# Editing a minibinder against a 4'-phosphopantetheinyl transferase domain

A helix-borne tryptophan offers its broad aromatic ring at a binding site otherwise rich in arginines and glutamates. It belongs to our target, a 4'-phosphopantetheinyl transferase domain-containing protein from Actinomycetes. The binder is a 66-residue design with three helices.

Target sequence: MARGVLVTVWAVVLRTGADVPRDTAGKRRLRAEARAWVRGRLAERLRAPAARVQWERSRAGKPRLAHDPGLYVSYSHSGGVVVLAACAGGPVGVDVERVVPRPHLRELAEECLAPSESASWRGTAPGREADEFARLWTRKEAVLKAWGRGFPGSLAEVVTGPGARPGEPAVLALPAALGPVGLWTVRDLGAPGGYRAAVACRAPAARLDVRPGAAGGA

Starting binder: MTKKEQLEELNEAMEEVLETTDDDPDDYDRKRKLSFLREDFEEIRKGGTFTIRSYSFFLFMLERLL

Computed backbone of the complex, before any changes:
């Protein structure tokens, strides 16, 4: 039981359907609500007041928690959903995406996906293309967020494919700077209808502890 | 949509992102993406060309920041 890295994951739905804002002011309020939720969950995890949850003033690279630098964290929000991941054993990244129809999805996919991923994506059932793109994108983005140095040059260099179990993709290729593929765990996360989410951890065979997202551990 | 209109759309999205950048001072991933987008966008503004692929990618990334 002491082997393997544990990643804790929380999720919450703050807005549904038409209540998801489209205007700048509404989006700003929702982002603030998401940040407050994240701070609350971290405070509970750390057994500390919310005010103590602070990120260090940045140096080069991704900042750590100023008072708890041994806990790696990542959060993401899209539409009305927020996800948070925390891990003491290594860098972690999480991404959530609302699946919406968009113009020029094929061109976007060609820009973001490796040749093997593009071939698989083109075989997706009609009407499912945006969903499959979000599934692949969230995996790539989670890895990049766990790395913490940004890698916007070629997203196609982070390649995933079918793994041993559904929702547990294999990492097939990475830029050399991210290390060998065997260092990484990527997992699809459960998400409300219309969303895709994934978590990545720079640790082999990481385990997930998925917790309720409601305030106060409801 | 013409390339002029696409560029105007990108400029408008970038301006909205810039207006809200300080809302999340601790969000390193947001800051990193914005820094990358500014660099590539400035290259386009200097007379570089862009395609439907690069337009689609930039808009998608800016949407992640809105």
């Amino acid at each position: 039981m002491a082997r393997g890295v544990l990643v804790t994951v929380w999720a919450v739905v703050l807005r549904t359907g038409a209540d998801v804002p489209r205007d700048t002011a509404g989006k700003r309020r929702l982002r603030a609500e998401a940040r407050a939720w994240v701070r609350g969950r971290l405070a509970e995890r750390l057994r500390a007041p919310a005010a103590r949850v602070q990120w260090e003033r940045s140096r080069a690279g991704k900042p750590r928690l100023a008072h708890d630098p041994g806990l790696y964290v990542s959060y993401s929000h899209s539409g009305g959903v927020v996800v948070l991941a925390a891990c003491a054993g290594g860098p972690v990244g999480v991404d959530v995406e609302r699946v919406v129809p968009r113009p020029h999805l094929r061109e976007l996919a060609e820009e973001c996906l490796a040749p093997s991923e593009s071939a698989s994506w083109r075989g997706t059932a009609p009407g499912r293309e945006a969903d499959e793109f979000a599934r692949l994108w969230t995996r790539k983005e989670a890895v990049l967020k766990a790395w913490g140095r940004g890698f916007p040059g070629s997203l196609a260099e982070v390649v995933t494919g079918p793994g041993a179990r559904p929702g547990e993709p294999a990492v097939l290729a990475l830029p050399a700077a991210l290390g060998p593929v065997g260092l990484w765990t990527v997992r699809d996360l459960g998400a409300p209808g219309g969303y895709r989410a994934a978590v990545a951890c720079r640790a082999p065979a990481a385990r997930l502890d998925v917790r309720p997202g409601a305030a106060g551990g409801a | 949509m013409t390339k002029k209109e696409q560029l105007e759309e990108l400029n408008e999205a970038m301006e909205e992102v810039l207006e809200t950048t300080d809302d999340d001072p601790d969000d390193y991933d947001r800051k990193r993406k914005l820094s990358f987008l500014r660099e590539d966008f400035e290259e386009i503004r200097k007379g570089g060309t862009f395609t439907i692929r690069s337009y689609s990618f930039f808009l998608f990334m800016l949407e992640r920041l809105l």

That tryptophan is W137, and binder residues F60 and M61 of helix 3 rest against it. Binder helix 2 and the acidic loop before it meet a surface that includes target R31, R35 and E141.

All structures and binding changes here are computed, with none measured in the lab. Each step edits the incumbent, meaning the best design so far, and edits always refer to binder positions.

## Step 1: D24F+E63D

Basically, D24F+E63D pushes predicted binding downward. In the binder's loop, D24 forms salt bridges with target R31 and R35. Phenylalanine lies against target R35 and W55 but cannot pair with a charge, and the binder's pose shifts. On helix 3, the shorter D63 keeps the bridge to target R102. The lost loop bridges are therefore the likelier cost, although the edits are not tested separately. The starting design remains the incumbent.

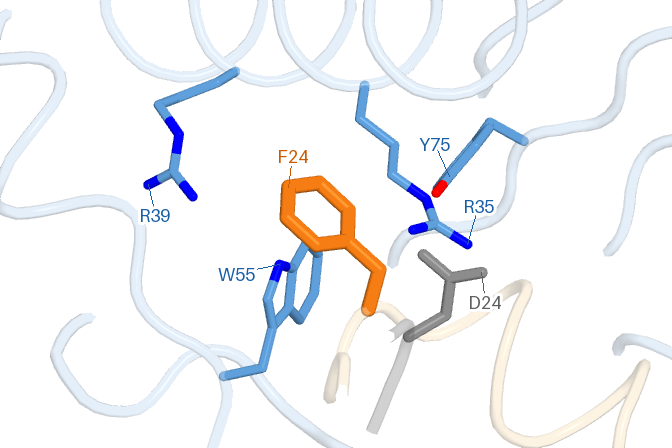
D24F near target R35, R39, W55 and Y75, with the old binder overlaid on the new pose, the old side chain gray, the new one orange and target residues blue. Throughout, dashed lines are the polar contacts of just the one model drawn; some don't hold up in repeat predictions, and the text doesn't count them.

## Step 2: P25L+L66Q

The P25L+L66Q variant's modelled affinity rises above the incumbent's. P25, early in binder helix 2, has no stable target contact, whereas leucine nestles among target W55, K62, P63, V73 and Y75. Its binder neighbours D24 and D26 gain hydrogen bonds to target Y75 and H77, respectively.

Binder position 66 bonds to target R31 through its backbone with either side chain. Filling a largely hydrophobic patch with leucine is thus the more plausible source of the gain. Both edits carry forward.

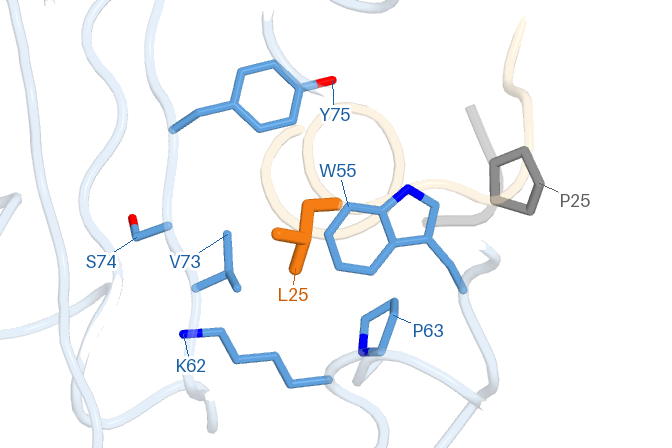
P25L among target W55, K62, P63, V73 and Y75, with the old binder overlaid on the new pose.

## Step 3: T20I+K33M

The predicted affinity conferred by T20I+K33M trails that of the incumbent. Binder loop position 20 makes no lasting contact before or after. On helix 2, binder K33 pairs with target E141 and leans on F151; methionine gives up both and touches target W137 instead. This suggests that the new nonpolar contact does not repay the lost salt bridge. Neither edit is kept.

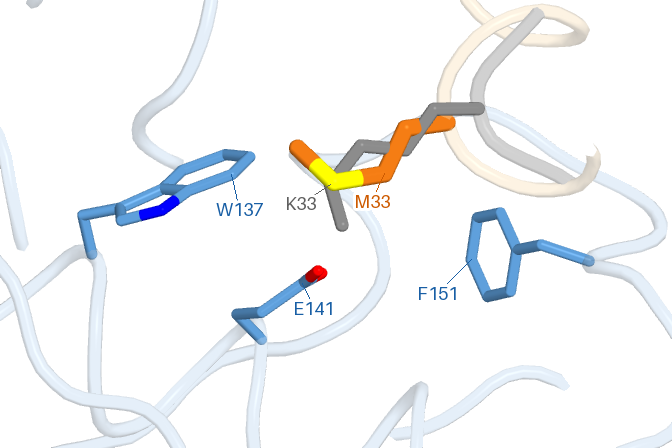
K33M beside target W137, E141 and F151.

## Step 4: T20I+R32M

In the T20I+R32M variant, predicted recognition of the target is improved over the incumbent. R32, on binder helix 2, bridges to target E141 and touches G150 and F151. Methionine instead settles against G148 and R149 in the same target loop, where glycine leaves the backbone accessible to a flexible, nonpolar chain. Binder K33 still pairs with target E141.

This time binder I20 reaches target R31, and binder D22 gains a salt bridge to that arginine, so either edit may contribute. Both join the incumbent.

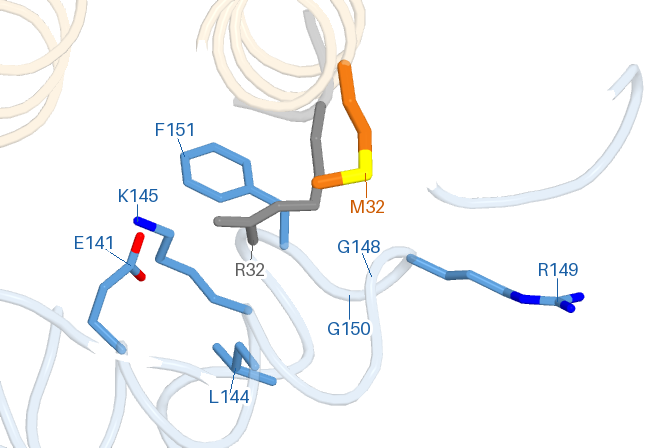
R32M with target E141, K145 and the stretch from G148 to F151.

## Step 5: Y28E+I52L

Predicted affinity for the Y28E+I52L variant goes down. Y28, on binder helix 2, lays its ring across target G61, K62 and P63 and hydrogen-bonds to the backbone of G148. Glutamate gains a salt bridge to target R57 but retains only P63 from the old set. On helix 3, leucine at 52 touches target H104 and E107 just as isoleucine does, which points to the missing tyrosine as the problem. The incumbent stands.

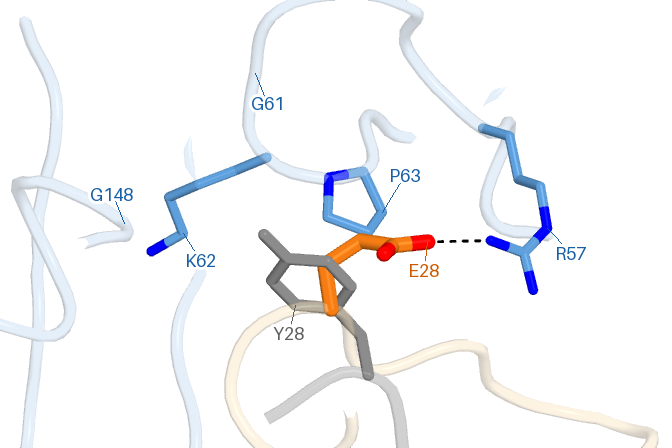
Y28E with target R57, G61, K62, P63 and G148.

## Step 6: E8A+Y28E

E8A+Y28E pushes computed binding sharply downward. Binder E28 again trades most of the tyrosine's contacts for a bridge to target R57, and binder D26 loses its hydrogen bond to target H77. Position 8, on binder helix 1, has no steady partner on the target in either form. The contacts do not clearly explain why this drop is larger than in step 5. Both edits are discarded.

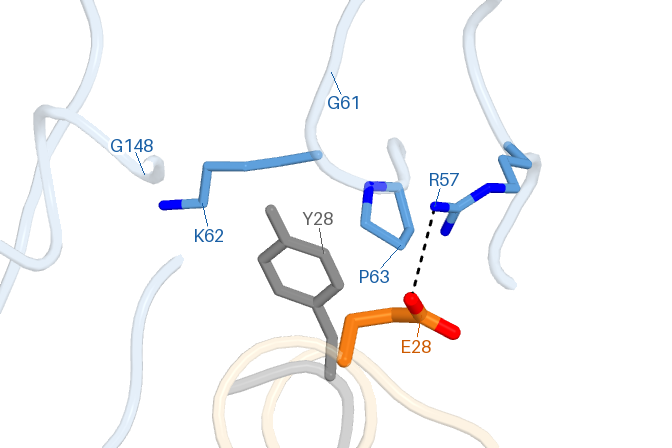
Y28E shown against target R57, G148 and the segment from G61 to P63.

## Step 7: I52L+R64K

The I52L+R64K variant's expected affinity stays about level with the incumbent's. Both positions lie on binder helix 3, and L52 preserves the contacts with target H104 and E107. Binder R64 pairs with target E97 but sits near the positive R102. Lysine keeps that pairing, avoids the close like charge, bridges to target D95 and touches W137 and E141. A richer set of contacts does not guarantee a predicted gain, and the incumbent is unchanged.

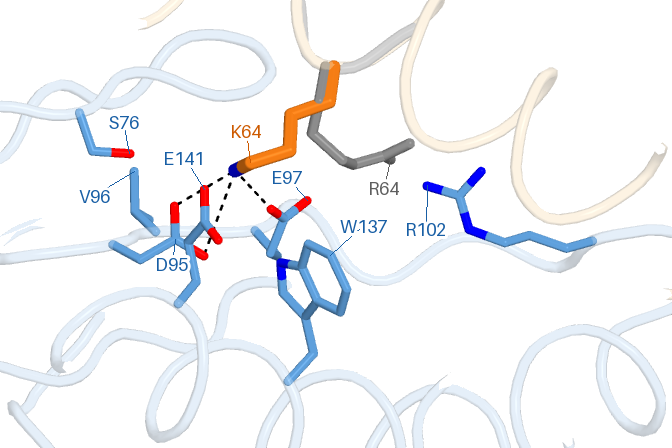
R64K among target D95, E97, R102, W137 and E141.

## Step 8: D22E+Y28E

The modelled affinity conferred by D22E+Y28E falls short of the incumbent's. In the binder's loop, E22 preserves the salt bridges that D22 makes to target R31 and R35. Binder E28 pairs with target R57 but abandons G61, K62, P63 and G148. Y28E has now lost ground with three different companions, strengthening the inference that the tyrosine's fit matters more than an added charge pair. Neither edit is retained.

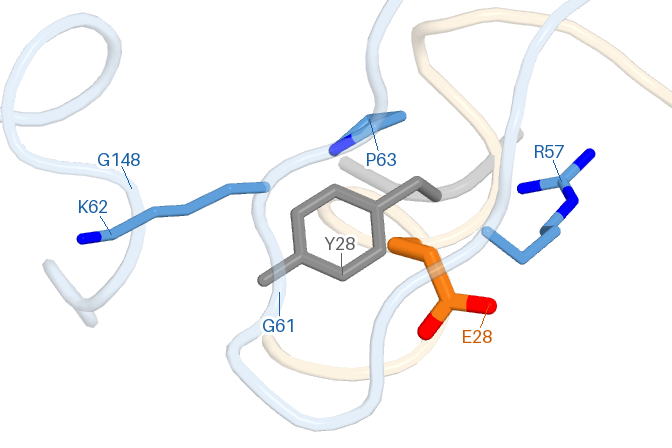
Y28E near target R57, with G61, K62, P63 and G148 also drawn.

## Step 9: D23Y+K33M

In the D23Y+K33M variant, computed recognition of the target is far poorer than in the incumbent. Binder loop residue D23 forms a salt bridge with target R57, which tyrosine can only rest against. Binder M33 merely grazes target E141, losing the lysine's bridge and its contact with F151. The binder's loop also changes partners: I20 and D22 let go of target R31, while D24 and D27 gain bridges to target R35. Removing charge pairs at separate places may explain the large loss. The incumbent stays.

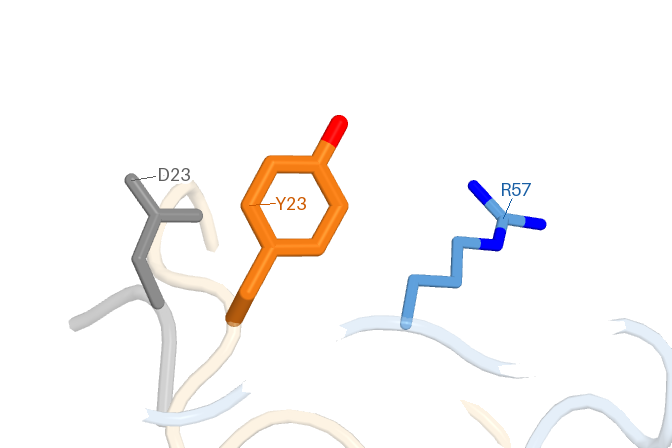
D23Y beside target R57.

## Step 10: I20M+M32A

Predicted affinity for the I20M+M32A variant goes down steeply. Methionine at binder position 20 still touches target R31. Alanine at 32, however, loses the packing on target G148 and R149 and only brushes G150 and F151. A methyl group is probably too short to reach this loop properly, though I20M could share the blame. Both edits are dropped.

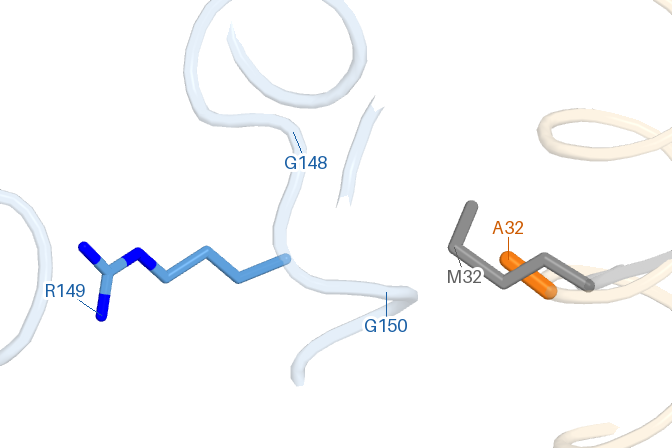
M32A next to target G148, R149 and G150.

## Step 11: D23P+M32Q

Basically, D23P+M32Q lowers predicted binding. Proline at binder position 23 forfeits the bridge to target R57 and finds no stable replacement. Glutamine at 32 is close to methionine in length, yet it only skims target R149 and G150. Nonpolar character may therefore matter there as well as reach, but the lost bridge could also account for the result. The incumbent holds.

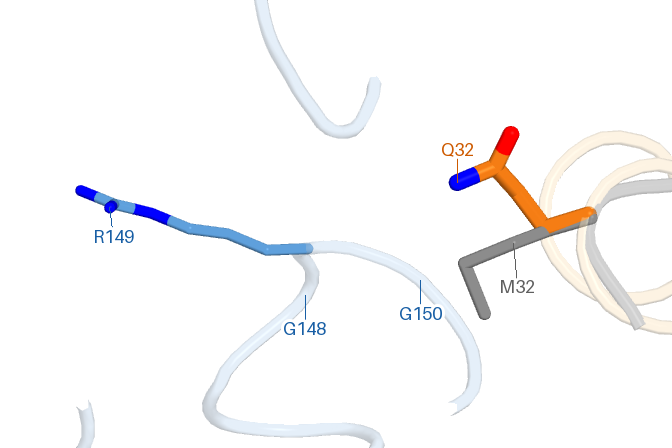
M32Q next to target G148, R149 and G150.

## Step 12: D22E+I52L

The D22E+I52L variant's computed affinity stays roughly level with the incumbent's. Binder E22 maintains the bridges to target R31 and R35, and binder L52 still lies against target H104 and E107. These positions appear to tolerate a change of shape that conserves their chemistry, which also supports Y28E as the cause of the losses in steps 5 and 8. Neither edit is adopted.

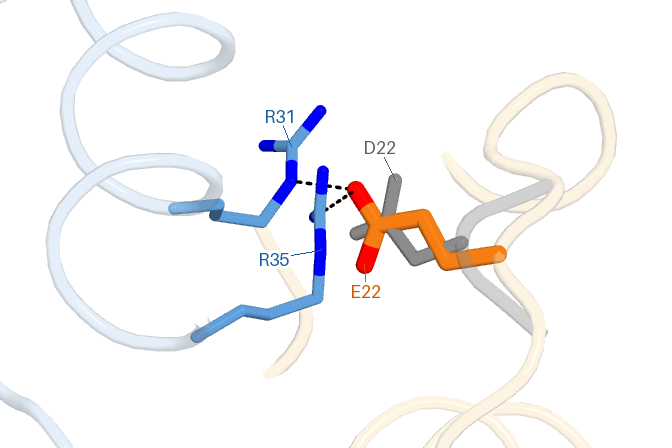
D22E with target R31 and R35.

## Step 13: F57M+F60L

The expected affinity conferred by F57M+F60L trails that of the incumbent. These phenylalanines on binder helix 3 cover a largely hydrophobic surface. M57 keeps target L108, E111 and C112 and adds W137, but loses F151 and L155. L60 touches the same target residues as F60, namely R102, L108, F133 and W137, with a smaller side chain.

Binder I52 also loses its contacts, while binder S54 gains hydrogen bonding to target E111. The rings probably fill this surface better, although their separate contributions are unknown. Both phenylalanines stay.

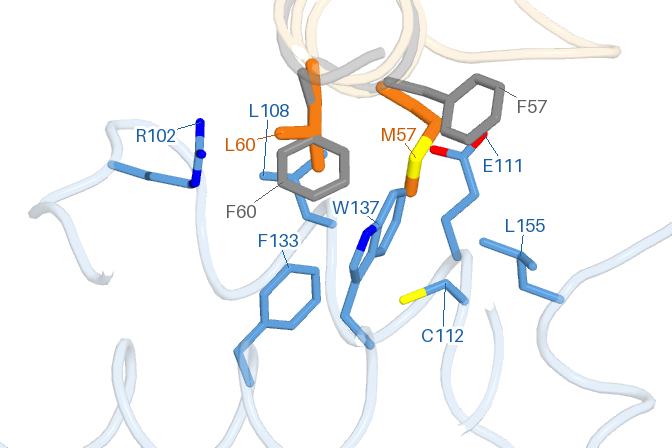
F57M+F60L among target R102, L108, E111, C112, F133, W137 and L155.

## Step 14: D22V+K33R

In the D22V+K33R variant, modelled recognition of the target is much poorer than in the incumbent. Valine at binder position 22 cannot bridge to target R31 and R35, and binder I20 loses R31 too. Arginine at 33 keeps the bridge to target E141 and adds D95, but leaves F151 and approaches the positive K145. Lost attraction in the binder's loop and new repulsion at helix 2 are both plausible causes. Neither edit carries forward.

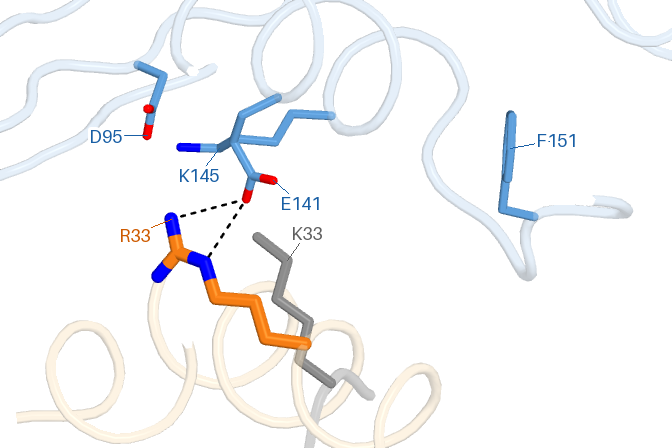
K33R with target D95, E141, K145 and F151.

## Step 15: Y28L+I52L

Predicted affinity for the Y28L+I52L variant goes down. Of the tyrosine's partners, binder L28 keeps only target G61, and it has no hydroxyl to offer the G148 backbone. Binder L25 also slips off target K62 and P63, while position 52 keeps its usual contacts. Since both leucine and glutamate fall short at 28, the position seems to favor tyrosine's combination of a ring and a hydrogen-bond donor. The incumbent is retained.

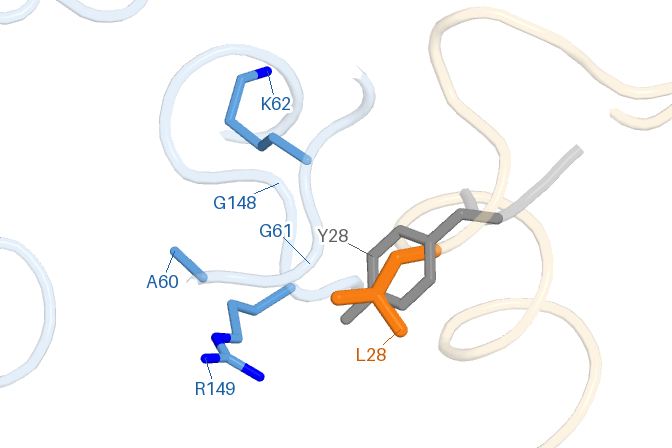
Y28L near target A60, G61, K62, G148 and R149, with the old binder overlaid on the new pose.

## The resulting design

The best design is the incumbent from step 4, carrying T20I+P25L+R32M+L66Q. It is predicted to bind far better than the starting design, and its interface is modelled with confidence.

Final binder: MTKKEQLEELNEAMEEVLEITDDDLDDYDRKMKLSFLREDFEEIRKGGTFTIRSYSFFLFMLERLQ

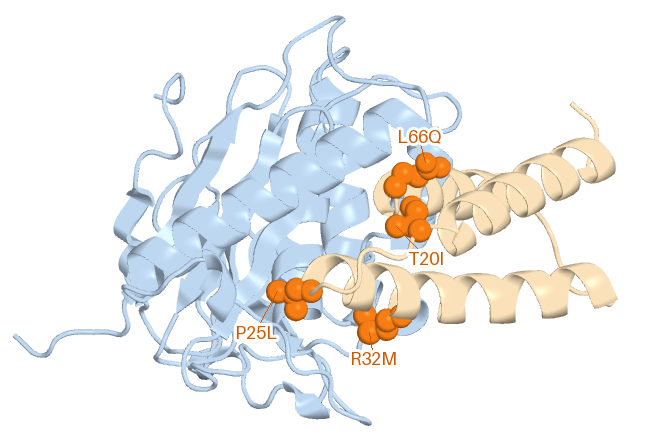
The whole final complex, with the target pale blue, the binder pale orange and side chains that differ from the start as orange spheres.

## What this target wants from a binder

On binder helix 2, the predictions favor leucine at 25 for the patch around target W55 and Y75, tyrosine at 28 across target G61 to P63, and methionine at 32 against target G148 and R149. Lysine at 33 supplies a partner for target E141. In the preceding binder loop, they favor acids at 22 and 23, facing target R31, R35 and R57, with either aspartate or glutamate serving at 22. They also favor keeping binder D24, which bonds to target Y75.

On binder helix 3, the predictions favor phenylalanines at 57 and 60 over the surface around target L108 and W137. Binder position 52 accepts isoleucine or leucine, and 64 accepts arginine or lysine opposite target E97.

Because the edits come in pairs, these individual preferences are inferences. Together, the predictions argue against neutralizing the loop acids, replacing Y28 with glutamate or leucine, putting a short or polar side chain at 32, exchanging K33 for methionine or arginine, and removing the rings at 57 and 60.